Biochemist: What surface does the nanobody cover on its target, the bacterial DUF86 domain-containing protein?

Structural biologist: A mostly helical face, where small alanines lie among charged and hydrophobic side chains. Every complex we discuss is a model, so the binding outcomes are predictions rather than measurements.

Biochemist: The target sequence is MVRPEVLQRRLEQLAFYLEVLERLRRYDEATFLADPEHYGSAERFLQLAIEALNDMGGHVVADLQLGRVQWARDIPRLLREKGYLDPHLESIWLQMIGFRNILVHDYLDLDRRVVYRVLQEHLDDLRALAAVFARFLE

The starting nanobody is QVQLVESGGGLVQAGGSLRLSCAASRSILMLYAIGWYRQAPGKQRELVADISSIGSTNYADSVKGRFTIARDNAKNTAYLQMNSLKPEDTAVYYCNAGITGYTGIDLWGQGTQVTVSS

Predicted structure:
């Protein structure tokens, strides 16, 4: 039902994005905010990481027929309701979806100090969400 | 389910060396921090060494200078090099793959016996 090779490729892509993001953590906040190459890279790879999670979630929801997806936020909800995701990880994922929407659609609301905080404090949250999908590789 | 498999345990004389390996059945270890734990008869399981997803290492005081943890993400494998082995290192050694701040998503191996004779 779930196709493990599809998830495996997405997990490998996400791991690469996280590797780049991890290297960007070396900059202090002032240096990070002063250089578009630092914050631009962080913003782009955070966007790609969150999109990879949403894509994997959409594949699992579809392959297991867990419900209708109309909005990205439906994906964490359906996975939690069906027992594949705990409420703490659902909350984190919903916050990441919101953050990704700002990165893509509305730079007027983007506070790059939030980008720096996500980079410094929340990469393990992205790894934990990715690990949800590693368990489907059975 | 993705499984961790330890190898490289065995019987060795004091002062000798062993290299433990931990491999996952799928190429996913790059997401995880990897830890080696050990449990001797009658004792609680204890952390021996860990290595973050990016290579930062930490060691228990009892093994510093003698043990080295490493990972090879391309081979989806982690290693524990154990040198200058002592009888008190005798234990079942377990590989763990986990993420800091999260429980219930860890992967564990079944363990490999290390026995150090006098």

Numbering runs sequentially along each chain, with no antibody scheme. Mutations are all in the binder, and each trial is compared with the parent sequence, the best design so far. What does S53I+I99R+G104L do?

Structural biologist: Ser53 in CDR2 rests against the target's Arg127. In CDR3, Ile99 lies on the target's Asp124, Arg127 and Ala128, while Gly104 grazes its Arg135. Predicted affinity is much lower, and no reliable complex emerges. Arginine at 99 might be repelled by Arg127, but any of the three mutations could be responsible.

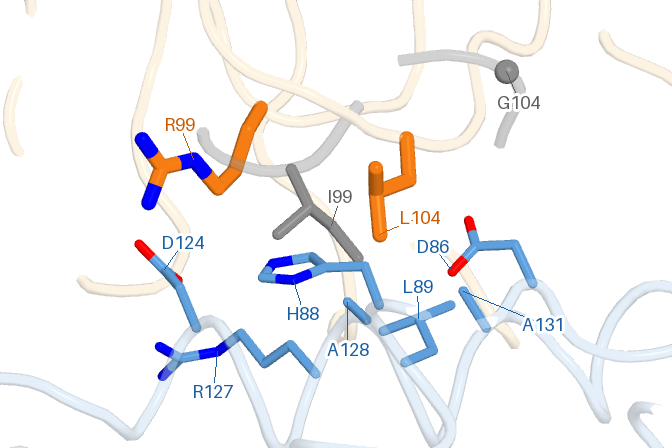
I99R and G104L overlaid on the parent pose near target Asp124, Arg127 and Ala128, with old side chains gray, new ones orange and target residues blue. Dashes in these pictures mark polar contacts in a single prediction; the text goes by what most predictions agree on, which may be fewer bonds.

Biochemist: What about Y102R alone?

Structural biologist: Tyr102 in CDR3 touches the target's His88, Leu89, Ile92, Asp125 and Ala128, and hydrogen-bonds to Asp125. Replacing it is predicted to diminish binding sharply. The pose becomes uncertain, perhaps because this loop relies on the ring's broad packing.

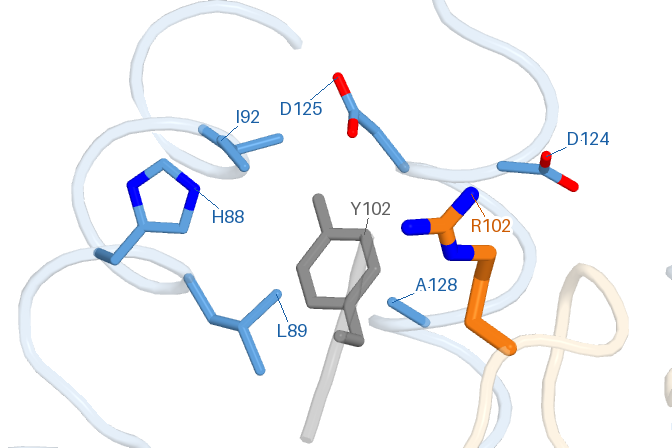
Y102R overlaid on the parent pose beside target Leu89, Ile92 and Asp125.

Biochemist: And S27R+S53H?

Structural biologist: Ser27 in CDR1 hydrogen-bonds through its backbone to the target's Gln8, and Ser53 meets the target's Arg127. The pair is predicted to boost binding and enters the parent sequence. Arg27 keeps the backbone bond, and His53 still lies against Arg127. Histidine may offer that long side chain more surface, but the contacts are unchanged and don't reveal which mutation helps.

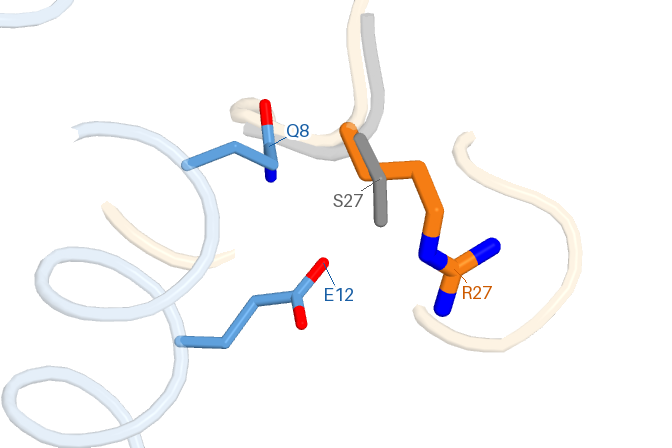
S27R beside target Gln8 and Glu12.

Biochemist: How does H53Q+Y102T fare?

Structural biologist: His53 leans on the target's Arg127, and Tyr102 now covers its Leu89, Ile92, Asp125 and Ala128. This is a far poorer predicted binder, without a dependable pose. Threonine is probably too short to span the tyrosine's site, though losing the histidine could also matter.

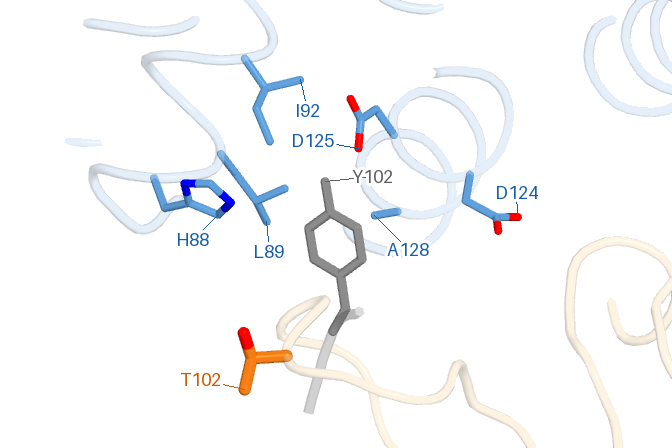
Y102T overlaid on the parent pose near target Leu89, Ile92 and Asp125.

Biochemist: What happens with L31P+I54S?

Structural biologist: Leu31 in CDR1 sits on the target's Ala130, and Ile54 in CDR2 on its Glu22. Predicted binding is much weaker, and the model cannot place the nanobody with confidence. Proline could distort CDR1, while serine gives up most of isoleucine's nonpolar surface.

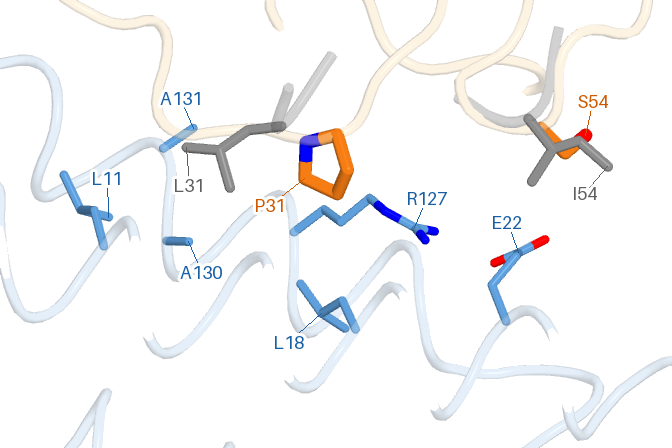
L31P and I54S overlaid on the parent pose near target Glu22 and Ala130.

Biochemist: Take L31M+I99R.

Structural biologist: Leu31 contacts the target's Ala130, and Ile99 its Asp124, Arg127 and Ala128. The combination is predicted to be very harmful and yields no trustworthy pose. Methionine is a fairly mild replacement, so I suspect the arginine, which also appears in the first trial, although neither trial isolates it.

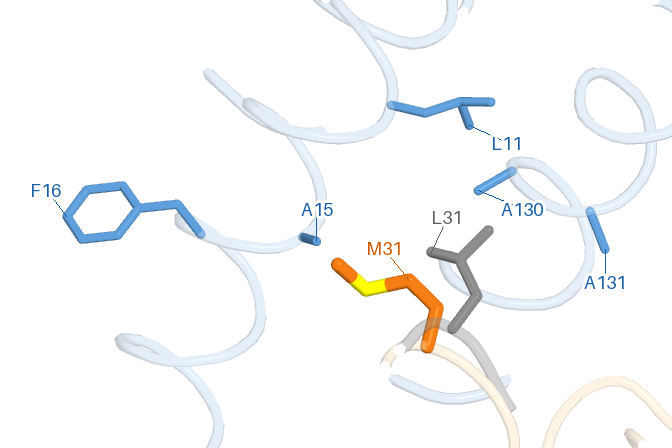
L31M overlaid on the parent pose near target Leu11, Ala130 and Ala131.

Biochemist: What of R27K+I28R?

Structural biologist: Arg27 has its backbone bond to the target's Gln8, and Ile28, also in CDR1, rests on the target's Ala134. Predicted affinity is far lower, with the binding mode unresolved. Lysine could make the same backbone bond, so the likelier problem is a long, charged side chain at 28 facing a small nonpolar one.

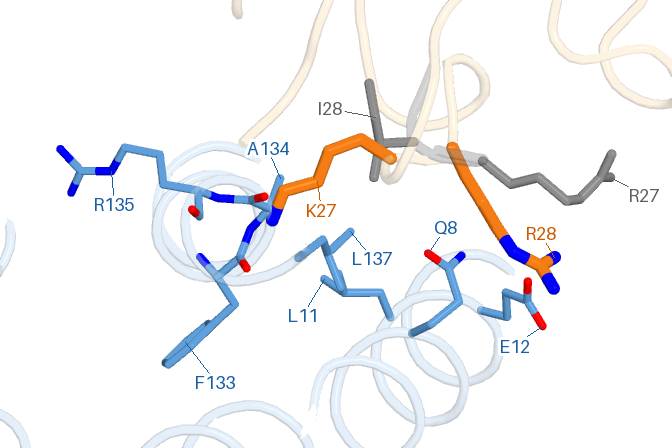
R27K and I28R overlaid on the parent pose near target Gln8, Ala134 and Arg135.

Biochemist: And T100L+I105V+D106E, all in CDR3?

Structural biologist: Thr100 only brushes the target's Asp124, Ile105 lies on its Ala128, and Asp106 has no lasting contact. Together the mutations are predicted to diminish binding greatly. No credible complex is available to explain why. Valine may fall short of Ala128, or the loop may change shape.

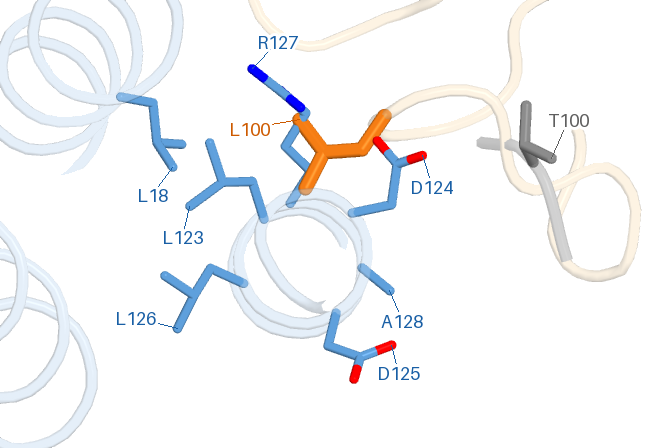
T100L overlaid on the parent pose near target Asp124, Arg127 and Ala128.

Biochemist: What does M30Y+H53L give?

Structural biologist: Met30 in CDR1 lies across the target's Glu12 and Ala15, and His53 against its Arg127. The variant is a much poorer predicted binder. Tyr30 and Leu53 keep those partners, but elsewhere the binder's Val2 leaves the target's Leu137, and its Ser25 loses a hydrogen bond to the target's Glu138. The nanobody may shift slightly, though these losses don't clearly explain so large a drop.

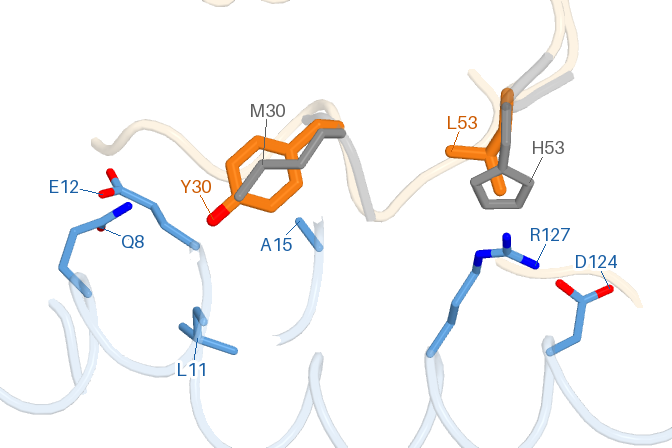
M30Y and H53L with target Glu12, Ala15 and Arg127.

Biochemist: What about Y102R in this parent sequence, with Arg27 and His53 present?

Structural biologist: Tyr102 still bridges the target's Leu89, Ile92, Asp125 and Ala128. Predicted binding is again far weaker, and the pose is uncertain. Those two earlier mutations apparently don't compensate for losing the ring.

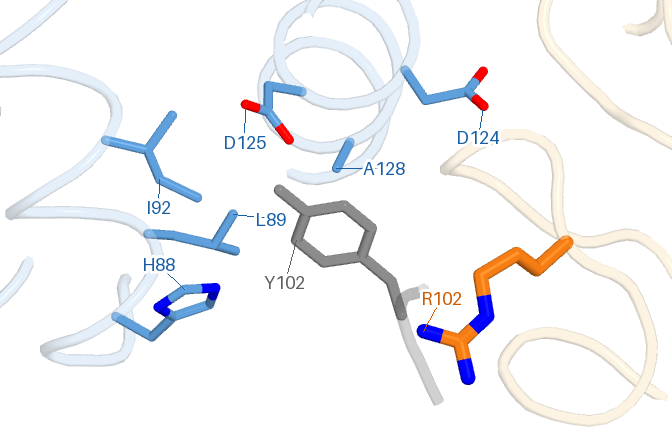
Y102R overlaid on the parent pose near target His88, Ile92 and Asp125.

Biochemist: How about R26K?

Structural biologist: Arg26 in CDR1 lies against the target's Leu137 and hydrogen-bonds to its backbone. The mutation is predicted to be helpful and joins the parent sequence. Lys26 stays on Leu137 but bonds to the target's Ala134 backbone instead. The binder's Met30 gains the target's Leu11, Leu31 gains Ala131, and His53 adds a hydrogen bond to Arg127. Meanwhile the binder's Val2, Ser25 and Tyr32 lose their contacts with Leu137, Glu138 and Ala131, respectively. Lysine's smaller head may let CDR1 settle more snugly against the helices.

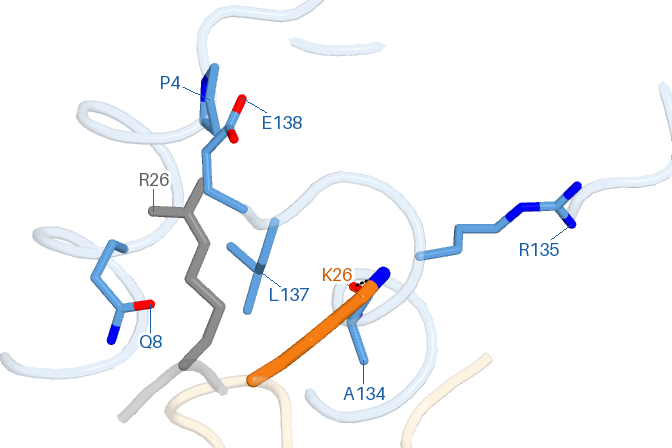
R26K beside target Ala134, Leu137 and Glu138.

Biochemist: Next is T100N+Y102R.

Structural biologist: Thr100 skims the target's Asp124, while Tyr102 keeps its packing and its hydrogen bond to the target's Asp125. Predicted affinity is much lower, with no convincing pose. Asparagine at 100 seemingly does not help this loop accommodate the arginine.

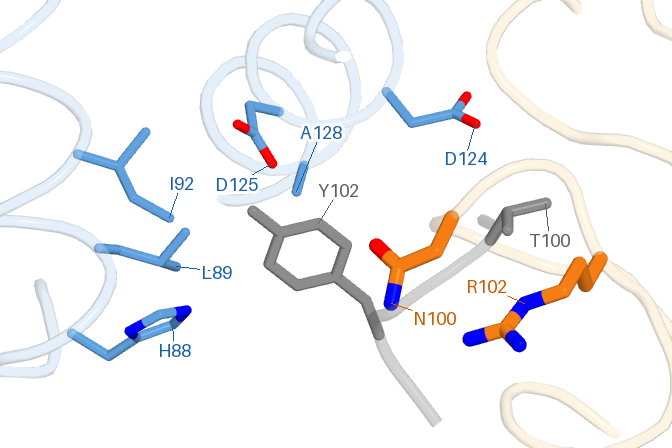
T100N and Y102R overlaid on the parent pose near target Asp124, Asp125 and Ala128.

Biochemist: And Y102R by itself, now that Lys26 is in place?

Structural biologist: The tyrosine's target partners remain Leu89, Ile92, Asp125 and Ala128. The mutation is predicted to be severely harmful here too. The nanobody has no well-defined placement, suggesting that Lys26 is not enough to offset the lost packing.

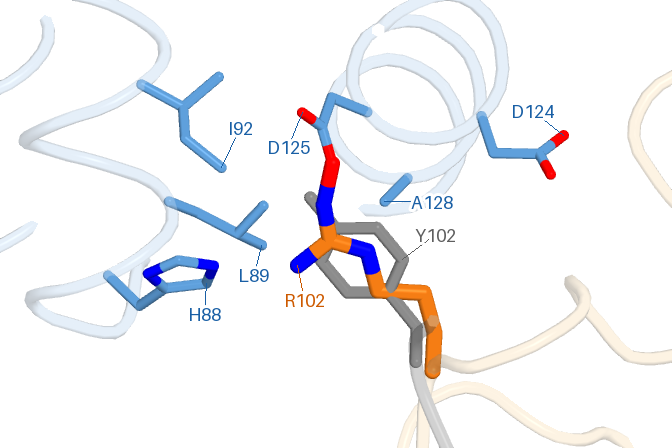
Y102R among target Leu89, Ile92, Asp125 and Ala128.

Biochemist: What about I28V+Y102R+G104T?

Structural biologist: Ile28 sits on the target's Ala134, Tyr102 occupies the same site by its Asp125, and Gly104 has no stable contact. This is a better predicted binder, and all three mutations pass into the parent sequence. Arg102 forms a salt bridge with the target's Asp125, lies against its Ile92 and His122, hydrogen-bonds to its Gln95, and makes backbone hydrogen bonds with its His88 and Asp125. The binder's Thr100 gains a backbone bond to the target's Asp124, while Thr103 bonds to the target's His88 and touches its Leu89. Val28 stays on Ala134, though Lys26 loses its bond there.

Thr104 has no persistent target contact, but replacing a flexible glycine may shape CDR3 so that arginine fits. That is an inference, since neither G104T nor I28V is tried alone. A side chain's value can depend on the rest of the binder.

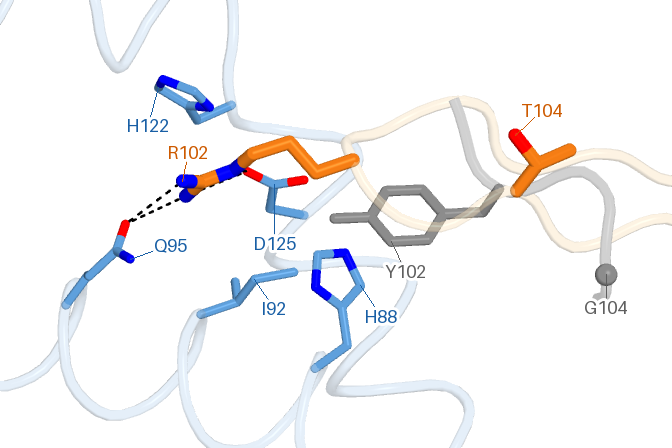
Y102R and G104T, with the previous binder overlaid on the new pose, near target His88, Gln95, His122 and Asp125.

Biochemist: What does T100K do?

Structural biologist: Thr100 now hydrogen-bonds to the target's Asp124 through both backbone and side chain. The swap is predicted to be harmless, with affinity about level, and the parent sequence keeps threonine. Lys100 retains only the backbone bond, so the hydroxyl's bond appears dispensable here.

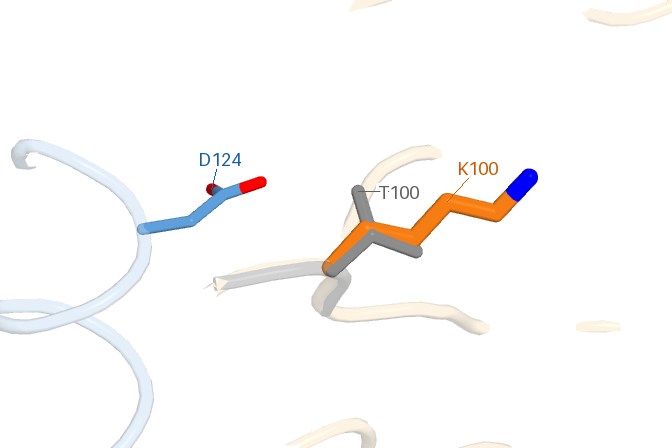
T100K beside target Asp124.

Biochemist: And V28Y?

Structural biologist: Val28 rests on the target's Ala134. With tyrosine, predicted binding is far weaker and no reliable pose remains. A spot that accepts isoleucine or valine probably lacks room for the ring.

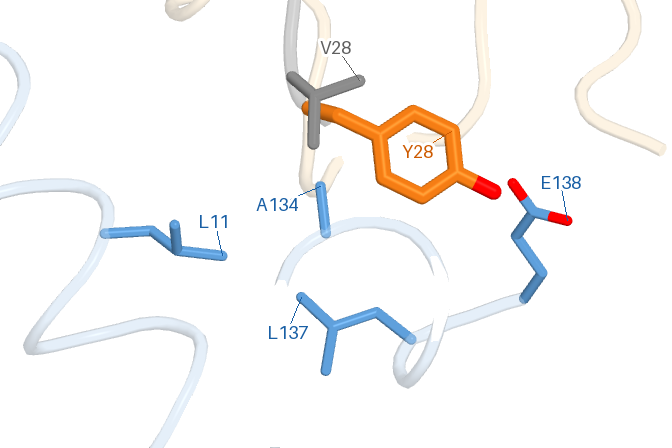
V28Y overlaid on the parent pose near target Leu11, Ala134 and Leu137.

Biochemist: Which design comes out best overall?

Structural biologist: The one carrying R26K+S27R+I28V+S53H+Y102R+G104T. It is a far better predicted binder than the start, with a confidently modelled interface.

Its sequence is QVQLVESGGGLVQAGGSLRLSCAASKRVLMLYAIGWYRQAPGKQRELVADISHIGSTNYADSVKGRFTIARDNAKNTAYLQMNSLKPEDTAVYYCNAGITGRTTIDLWGQGTQVTVSS

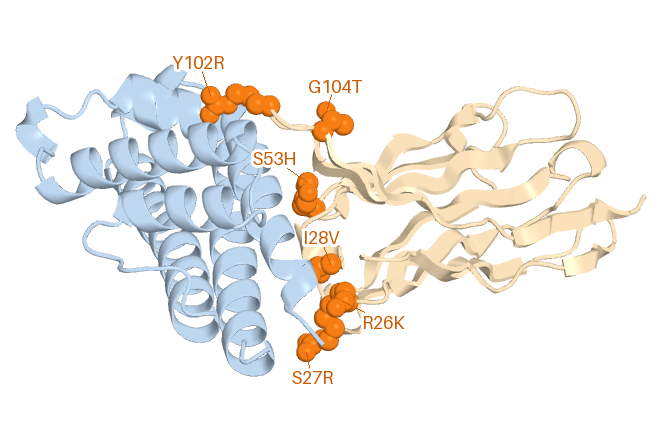
The final complex, with the target pale blue, the binder pale orange and side chains that differ from the start as orange spheres.

Biochemist: So what does this target want from a binder?

Structural biologist: In CDR1, the predictions favor lysine at 26 against the target's Leu137, a backbone bond from 27 to its Gln8, and a compact branched side chain at 28 on its Ala134. Nonpolar Met30 covers the target's Leu11, Glu12 and Ala15, and Leu31 its Ala130 and Ala131. In CDR2, they favor His53 bonding to the target's Arg127, with Ile54 along its Glu19, Glu22 and Arg23.

In CDR3, the favored design keeps Ile99 and Ile105 over the target's Ala128, a backbone bond from 100 to its Asp124, and Thr103 against its His88 and Leu89. Position 102 needs a large side chain that can bond to the target's Asp125: tyrosine, or arginine when accompanied by Val28 and Thr104. The predictions argue against arginine at 102 without that support and against tyrosine at 28. Less firmly, because other mutations come with them, they disfavor arginine at 28 or 99, proline at 31, and small polar residues at 54 or 102.